# Fitting a helical minibinder to an AraC effector-binding domain

This site on an AraC effector-binding domain-containing protein mixes greasy side chains with acidic ones and with polar backbone groups. A binder has to cover the nonpolar surface without cutting polar groups off from water and leaving them unpartnered. All structures and outcomes here are a model's predictions, not measurements.

Target sequence: MKYRIVKKRPFSIVGFKKQVPVVTEGTNPEIEAMRELLTDEVMEDLSNLADTEPFGIISVSQATTNELDEPMIDHYLGVAVSSGQTKSYDVLPVERTDWAVFEAVGQFPESLESLWHEIFTEWLPNADYVINEAIPLLWNAEDYTADTKNPVCEVWIPVTPK

Starting design, a 93-residue minibinder: GSSSAMLILIIMQLFQIVIRFMSPKGSDEERRRDIKFLIAALEAVRDTERDSKRAREIIIAYAEHILEKMKDDGEDEEDIKRVEELLEEVKNR

The two are predicted to dock like this:
Amino acid sequence: MKYRIVKKRPFSIVGFKKQVPVVTEGTNPEIEAMRELLTDEVMEDLSNLADTEPFGIISVSQATTNELDEPMIDHYLGVAVSSGQTKSYDVLPVERTDWAVFEAVGQFPESLESLWHEIFTEWLPNADYVINEAIPLLWNAEDYTADTKNPVCEVWIPVTPK
Amino acid sequence: GSSSAMLILIIMQLFQIVIRFMSPKGSDEERRRDIKFLIAALEAVRDTERDSKRAREIIIAYAEHILEKMKDDGEDEEDIKRVEELLEEVKNR
């Protein structure tokens, strides 16, 4: 299984945060609301702030509960910024760590699903690294273009050496 | 669509829960939260008609791993039974 190791200094995910319900039947209105926040104007603004890997629109998620103790996901969509420039966007700080970076190539969501299967069945049992549980997983949420046959998505897993 | 996106989010969260269950147990509150999320995720997957076969297989594999550890760790019997029931429902779709 192919992957690369990337050493990163601290950076931030700069964009939008929403708490979304765990709903797969039909449209999830909170996820759609987040995507609607990424207007052309916002996308241009975020692209000007973006200055470090991972490139593109980055997703970060954390399982949580709401004030009624119901399961939810805290979900971020944003760009990676190392300069400290955040304007008025939501900010998720990301601490210094190493990353195992995997590529999903092909039509989404199938390519990303296959990658997650391989990470669990092939990489995790044989990994030379310890997963850094203090830092969330990242993946780029950038939609692939309709004209590309082999879009690429990256999954970033925070690691430390064994 | 947004249901495909949610399945990816579920897979990512269950992966992180698997990692936490492979590590020494943290707080009881963290464990309770993780088990509640697993149950909610399985309910969501059970109730959708249009998930991919691949996504369902991954979620089943992760959930089975978590369930094994719940049994080994002696988690609440009602939670264990609920997860077992939901896994059977998801597998039989």

The binder lays helix 1 across the site, with helices 2 and 3 on its flanks. Each mutant is built on the running best and compared with it.

## The target's Val22 loop and Phe120 helix

The first mutant is I10V/A55T. The binder's Ile10 rests against the target's Val22, and Ala55, in helix 3, meets the target's Glu113. The mutant underperforms in silico and is dropped. Thr55 hydrogen-bonds to Glu113, but Val10 hardly reaches Val22, and the binder's Leu9 and Met12 lose the target's Trp139. Thinner nonpolar packing may outweigh the new bond.

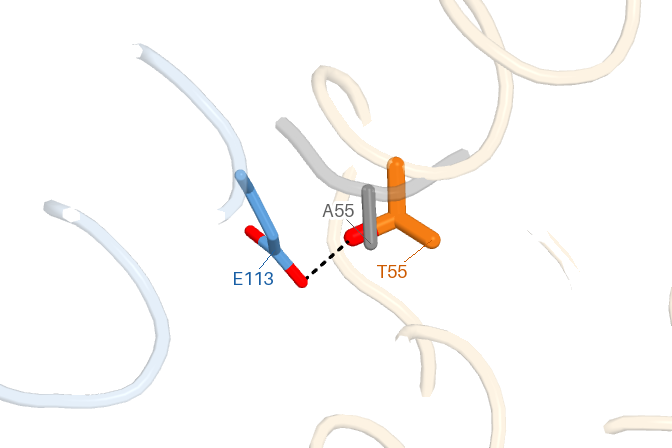
A55T beside the target's Glu113, with the old side chain in gray, the new one in orange and target residues in blue. Only one of the repeated predictions is pictured each time, with dashes for its possible hydrogen bonds; the text goes by what most predictions agree on, which may be fewer bonds.

E49K/A61L alters a binder loop glutamate with no lasting target contact and a helix 3 alanine that only grazes the target's Phe120. The modelled interaction gets stronger, and this becomes the running best. Leu61 lies against Phe120, as does the binder's Phe15, while the backbone of Lys49 hydrogen-bonds to the target's Glu25. Better cover for the ring and less negative charge near Glu25 could each contribute.

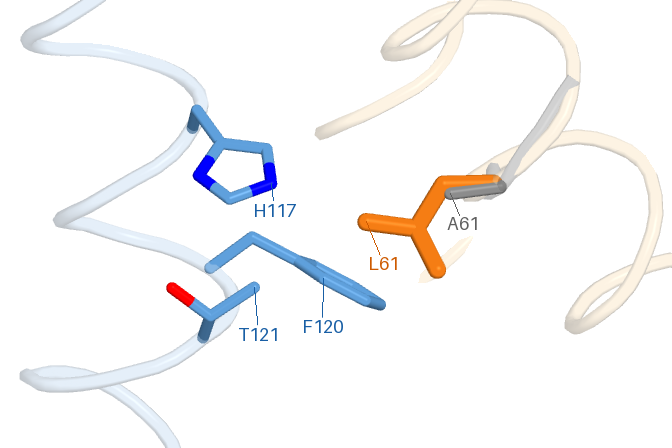
A61L with the target's His117, Phe120 and Thr121.

In G1E/I10Y, the binder gives up Gly1, whose backbone hydrogen-bonds to the target's Arg35, and Ile10, the partner of target Val22. The ranking is about the same, so neither change is kept. Glu1 just brushes the target's Phe108. Tyr10 holds Val22 and hydrogen-bonds to the target's Val23 backbone, suggesting room for a larger residue.

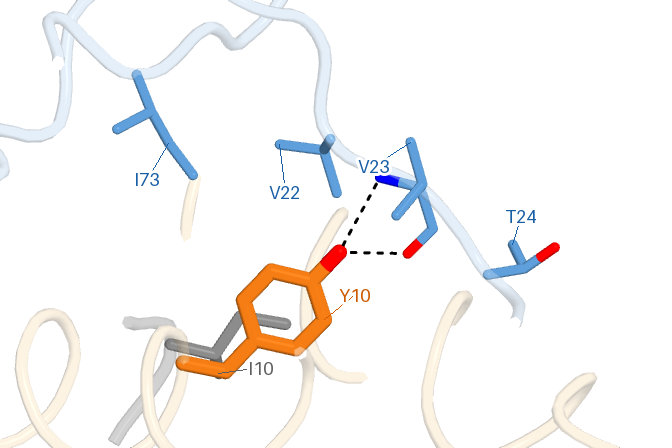
I10Y with the target's Val22, Val23, Thr24 and Ile73.

## The target's strands near Ile73 and Trp139

S4M/F37Y replaces Ser4, next to the target's Phe108 and Pro109, and Phe37, which reaches from helix 2 to the target's Val22, Ala63 and Ile73. The prediction is level, and the running best stays. Met4 contacts the target's Leu112 and Trp139 instead, apparently trading one patch for another. Tyr37 keeps the same partners, with no hydrogen bond to the target from its hydroxyl.

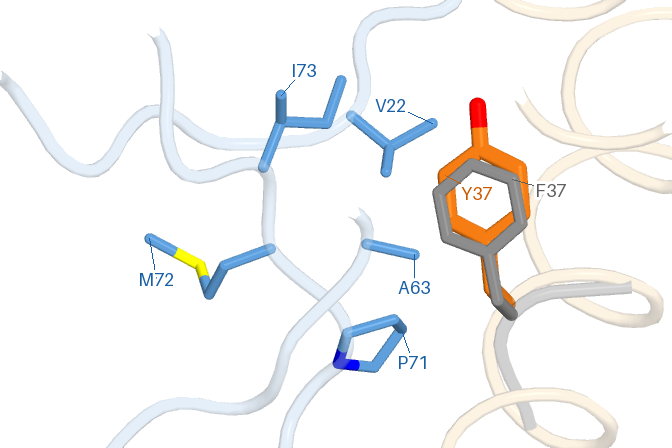
F37Y with the target's Val22, Ala63, Pro71 and Ile73.

Next is M12P/K36Q. The binder's Met12 touches the target's Trp116, Leu137 and Trp139, while Lys36 forms a salt bridge and a backbone hydrogen bond with the target's Asp69. The mutant ranks about equally and is set aside. Pro12 keeps both tryptophans but loses Leu137; Gln36 keeps the hydrogen bond and meets the target's Pro71. Proline usually strains a helix, and the contacts do not explain why it is tolerated.

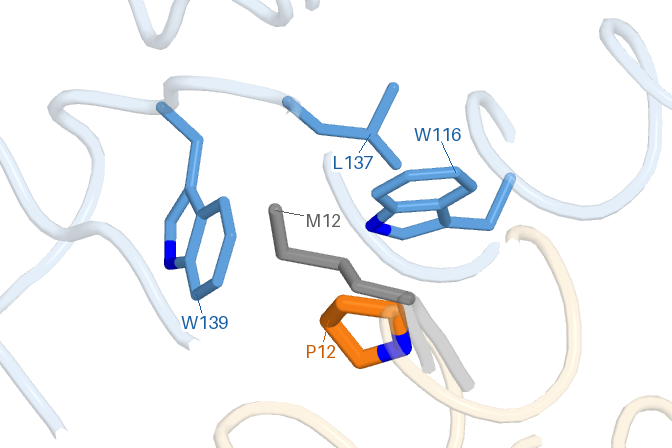
M12P with the target's Trp116, Leu137 and Trp139.

## The target's Trp116 and its neighbours

I10R/Y62D changes the binder's contact with target Val22 along with Tyr62, which covers the target's Phe120 and hydrogen-bonds to its Trp116 backbone. This mutant comes out far behind in the prediction and is discarded. The model cannot place the binder reliably, so no new contacts can be read. An arginine against Val22 or a short acid beside Phe120 could be costly to remove from water, but their effects are not separated.

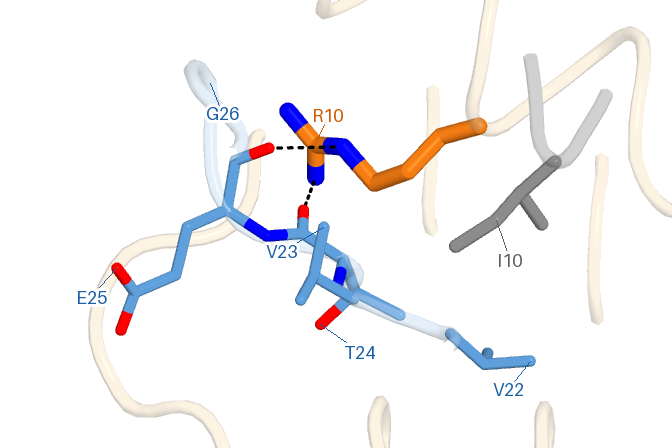
I10R with the target's loop from Val22 to Gly26.

F15L/S52N involves the binder's Phe15, seated among the target's Trp116, Ile119, Phe120, Ile131 and Ile157, and Ser52, hydrogen-bonded to the target's Glu113. It ranks lower and is not kept. Leu15 contacts the target's Leu137 in place of that pocket, and Asn52 loses the hydrogen bond. Leucine may be too small to replace the ring, though either loss could matter.

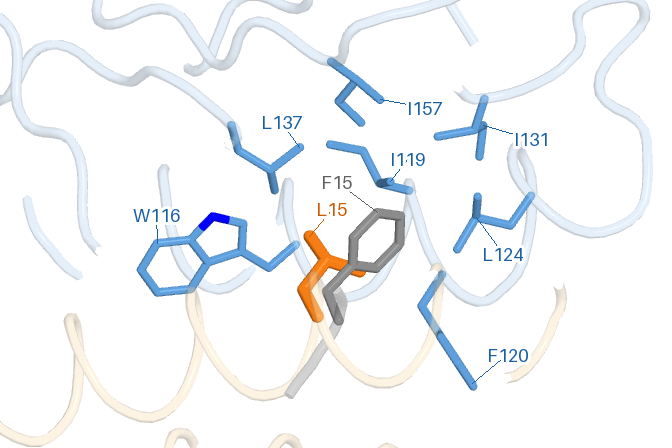
F15L with the target's Trp116, Ile119, Phe120, Ile131, Leu137 and Ile157.

F37Y/A55L returns to the binder's phenylalanine on target Val22, Ala63 and Ile73, and its alanine beside target Glu113. The modelled interaction is essentially unchanged, and the running best stands. Both new side chains keep the old partners. A larger nonpolar group probably has little to gain against a glutamate.

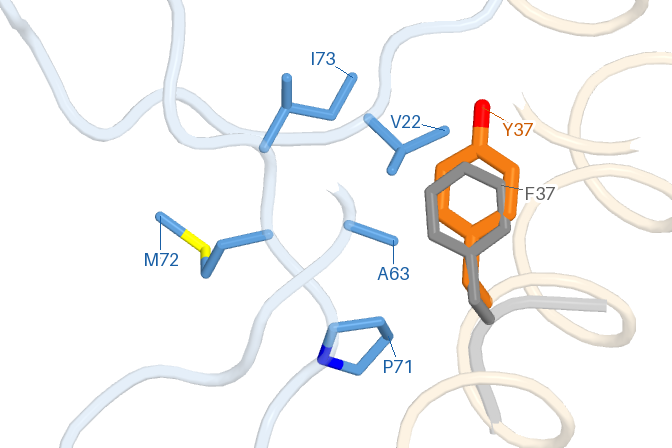
F37Y with the target's Val22, Ala63, Pro71 and Ile73.

R54K/Y62R alters helix 3, where Arg54 lies along the target's Glu113 and Tyr62 engages its Phe120 and Trp116 backbone. The mutant performs about as well in silico and is not adopted. The binder shifts position, with Lys54 hydrogen-bonding to the target's Ser114 and Arg62 lying on Phe120. Charge is thus tolerated at 62, perhaps because arginine, unlike aspartate, is long enough to cover the ring.

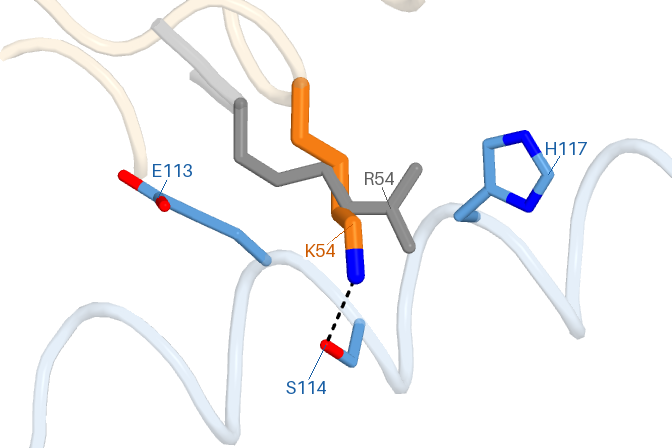
R54K with the target's Glu113, Ser114 and His117.

F15M/D47A replaces the binder's ring in the pocket by target Trp116, plus a helix 2 aspartate at the fringe of target Glu25. The modelled interaction gets weaker, and the changes are dropped. Ala47 remains marginal. Met15 touches the target's Trp116 and Leu137 but loses Ile119, Phe120, Ile131 and Ile157. As with leucine, an underfilled pocket is the likely cause.

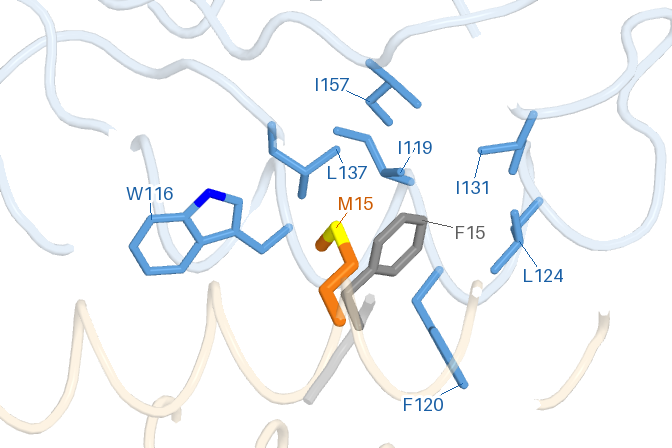
F15M with the target's Trp116, Ile119, Phe120, Ile131, Leu137 and Ile157.

## The target's surface around Leu137 and Ser61

I10M/Q16R changes the helix 1 residues that touch the target's Val22 and Leu137, respectively. The result is a near tie, leaving the running best in place. Met10 spans the target's Val22 and Thr24, while Arg16 keeps Leu137, adds Pro136 and hydrogen-bonds to the Glu133 backbone. Losses elsewhere, including binder Ile8 parting from target Trp139, may cancel these gains.

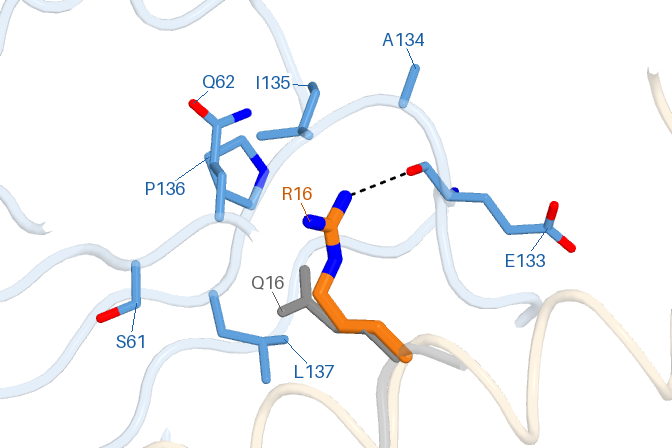
Q16R with the target's Glu133, Pro136 and Leu137.

In L9I/I58V, the outgoing Leu9 contacts the target's His75 and Trp139, and Ile58 contacts its Glu113 and His117. The mutant outperforms the running best in silico and takes its place. Ile9 sits against the target's Ser61, Ile73 and His75, while Val58 keeps His117 and exchanges Glu113 for Trp116. Both may find better-fitting nonpolar partners without added bulk, though neither can be credited alone.

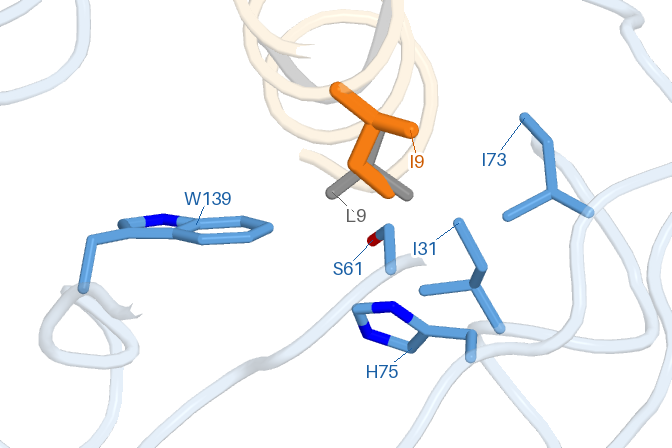
L9I with the target's Ser61, Ile73, His75 and Trp139.

M12Y/V18L enlarges the binder's Met12, against target Trp116, Leu137 and Trp139, and Val18, against target Phe120. It comes out behind in the prediction and is rejected. Leu18 keeps Phe120, and Tyr12 adds hydrogen bonds to the target's Ser61 and Leu137 backbones. However, the binder's Ile9 loses Ser61 and Val58 loses Trp116, so the extra bulk may disturb neighbouring packing.

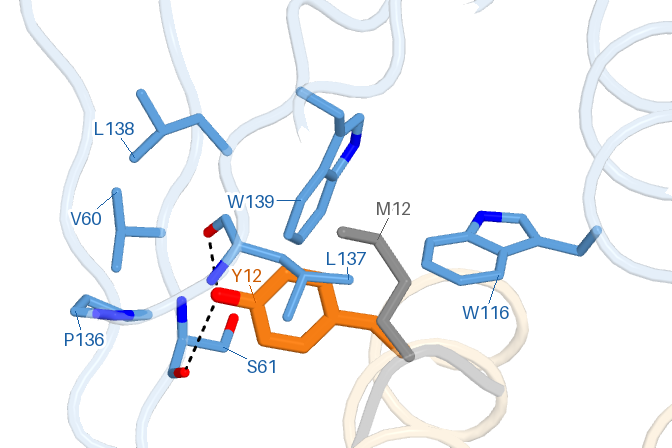
M12Y with the target's Ser61, Trp116, Leu137 and Trp139.

F37M/A40F moves a ring along helix 2, where Phe37 touches the target's Val22, Ala63 and Ile73, and Ala40 touches its Pro71. The ranking hardly moves, and the running best is retained. Met37 contacts Ala63 and Pro71, while Phe40 covers Val22 and Pro71. The pair seems to share out much the same nonpolar surface.

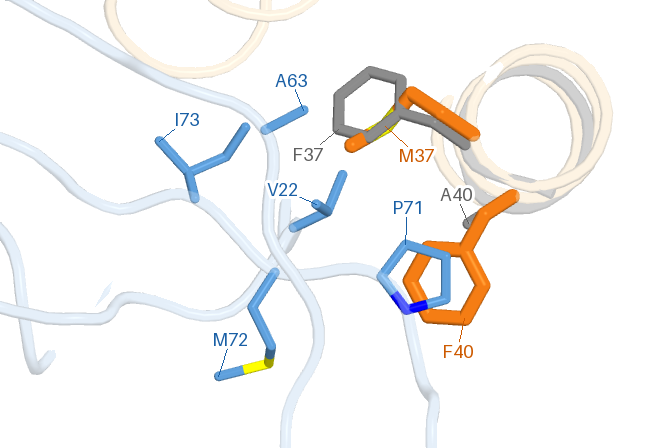
F37M and A40F with the target's Val22, Ala63, Pro71 and Ile73.

Q13K/A44M replaces Gln13, which hydrogen-bonds to the target's Ser61 and Ala63 backbones, and Ala44, which touches the target's Val22 and bonds through its own backbone to Thr24. The mutant ranks lower and is not carried forward. Lys13 touches Ala63 without either hydrogen bond, plausibly because lysine cannot both donate and accept as an amide does. Met44 spreads over the target's Val22 to Thr24, possibly crowding out the binder's Leu7 and Ile10, which lose that loop.

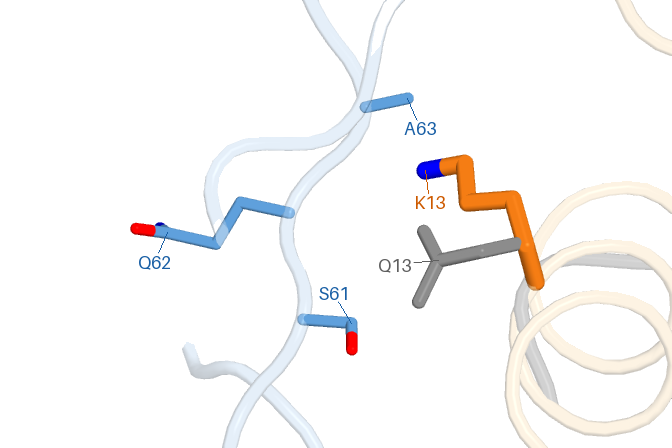
Q13K with the target's Ser61, Gln62 and Ala63.

## The target's Thr24 and Phe108 edges

L7F/R50I changes Leu7, which leans on the target's Thr24, and Arg50, which skims its Glu25. The modelled interaction holds steady, and neither change is kept. Phe7 still meets only Thr24, and Ile50 reaches the target's Gly26, while binder Lys49 loses its backbone bond to Glu25. This polar loop probably offers little to extra nonpolar surface.

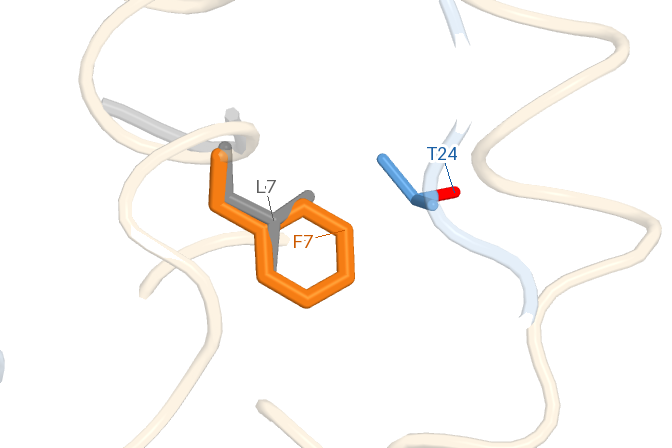
L7F beside the target's Thr24.

I8L/Y62F alters the binder's Ile8, against target Phe108, Leu112, Glu113 and Trp139, and Tyr62, on target Phe120 and the Trp116 backbone. It ranks about the same, so the running best remains. Leu8 loses only Trp139. Phe62 keeps Phe120 without the hydrogen bond, suggesting that covering the ring matters more than the hydroxyl.

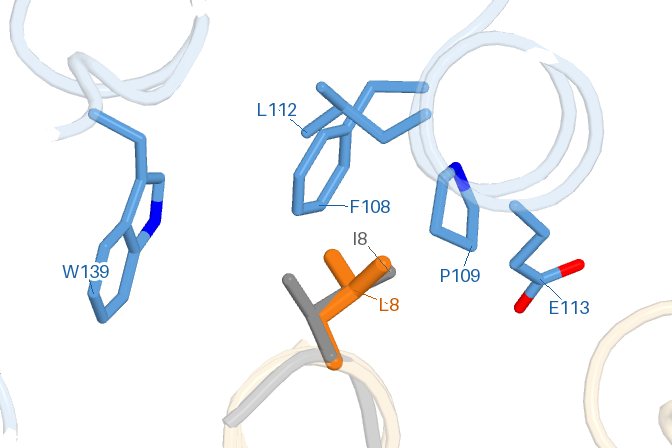
I8L with the target's Phe108, Leu112, Glu113 and Trp139.

## What the target wants

The best design carries L9I/E49K/I58V/A61L. It ranks far higher than the start, with a confidently predicted interface.

Final sequence: GSSSAMLIIIIMQLFQIVIRFMSPKGSDEERRRDIKFLIAALEAVRDTKRDSKRAREVIILYAEHILEKMKDDGEDEEDIKRVEELLEEVKNR

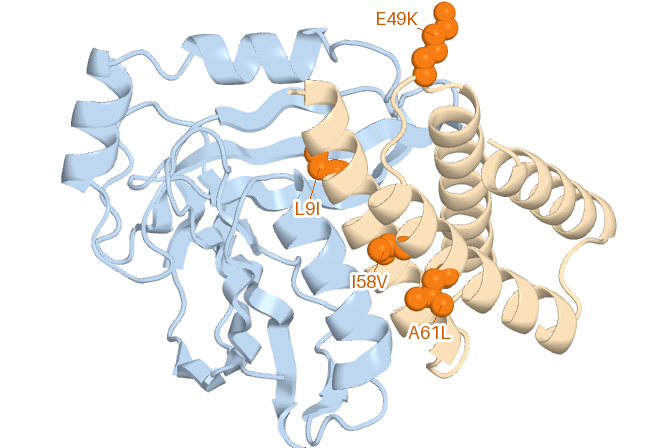
The final complex, with the target in pale blue, the binder in pale orange and the changed side chains as orange spheres.

Because the changes come in pairs, preferences at single positions are inferences. The predictions favor a nonpolar helix 1 with phenylalanine at 15, filling the target's pocket of Trp116, Ile119, Ile131 and Ile157. Around it, they favor isoleucine at binder position 9, a side chain at 10 that reaches target Val22, and an amide at 13 to pair with the target's backbone.

On helix 3, the favored arrangement is a compact valine at 58 against target Trp116, with leucine at 61 and an aromatic or long side chain at 62 over target Phe120. Lysine at binder position 49 suits the neighbourhood of target Glu25. Helix 2 needs to cover the target's nonpolar patch around Val22 and Pro71, but accepts several ways of doing so at 37 and 40.

The predictions argue against replacing the ring at binder position 15, shortening 10, putting lysine at 13, and adding bulk at 12 and 18 together or at 44. Above all, they disfavor combining arginine at 10 with aspartate at 62. Extra hydrogen bonds that come at the cost of nonpolar packing are not expected to strengthen binding.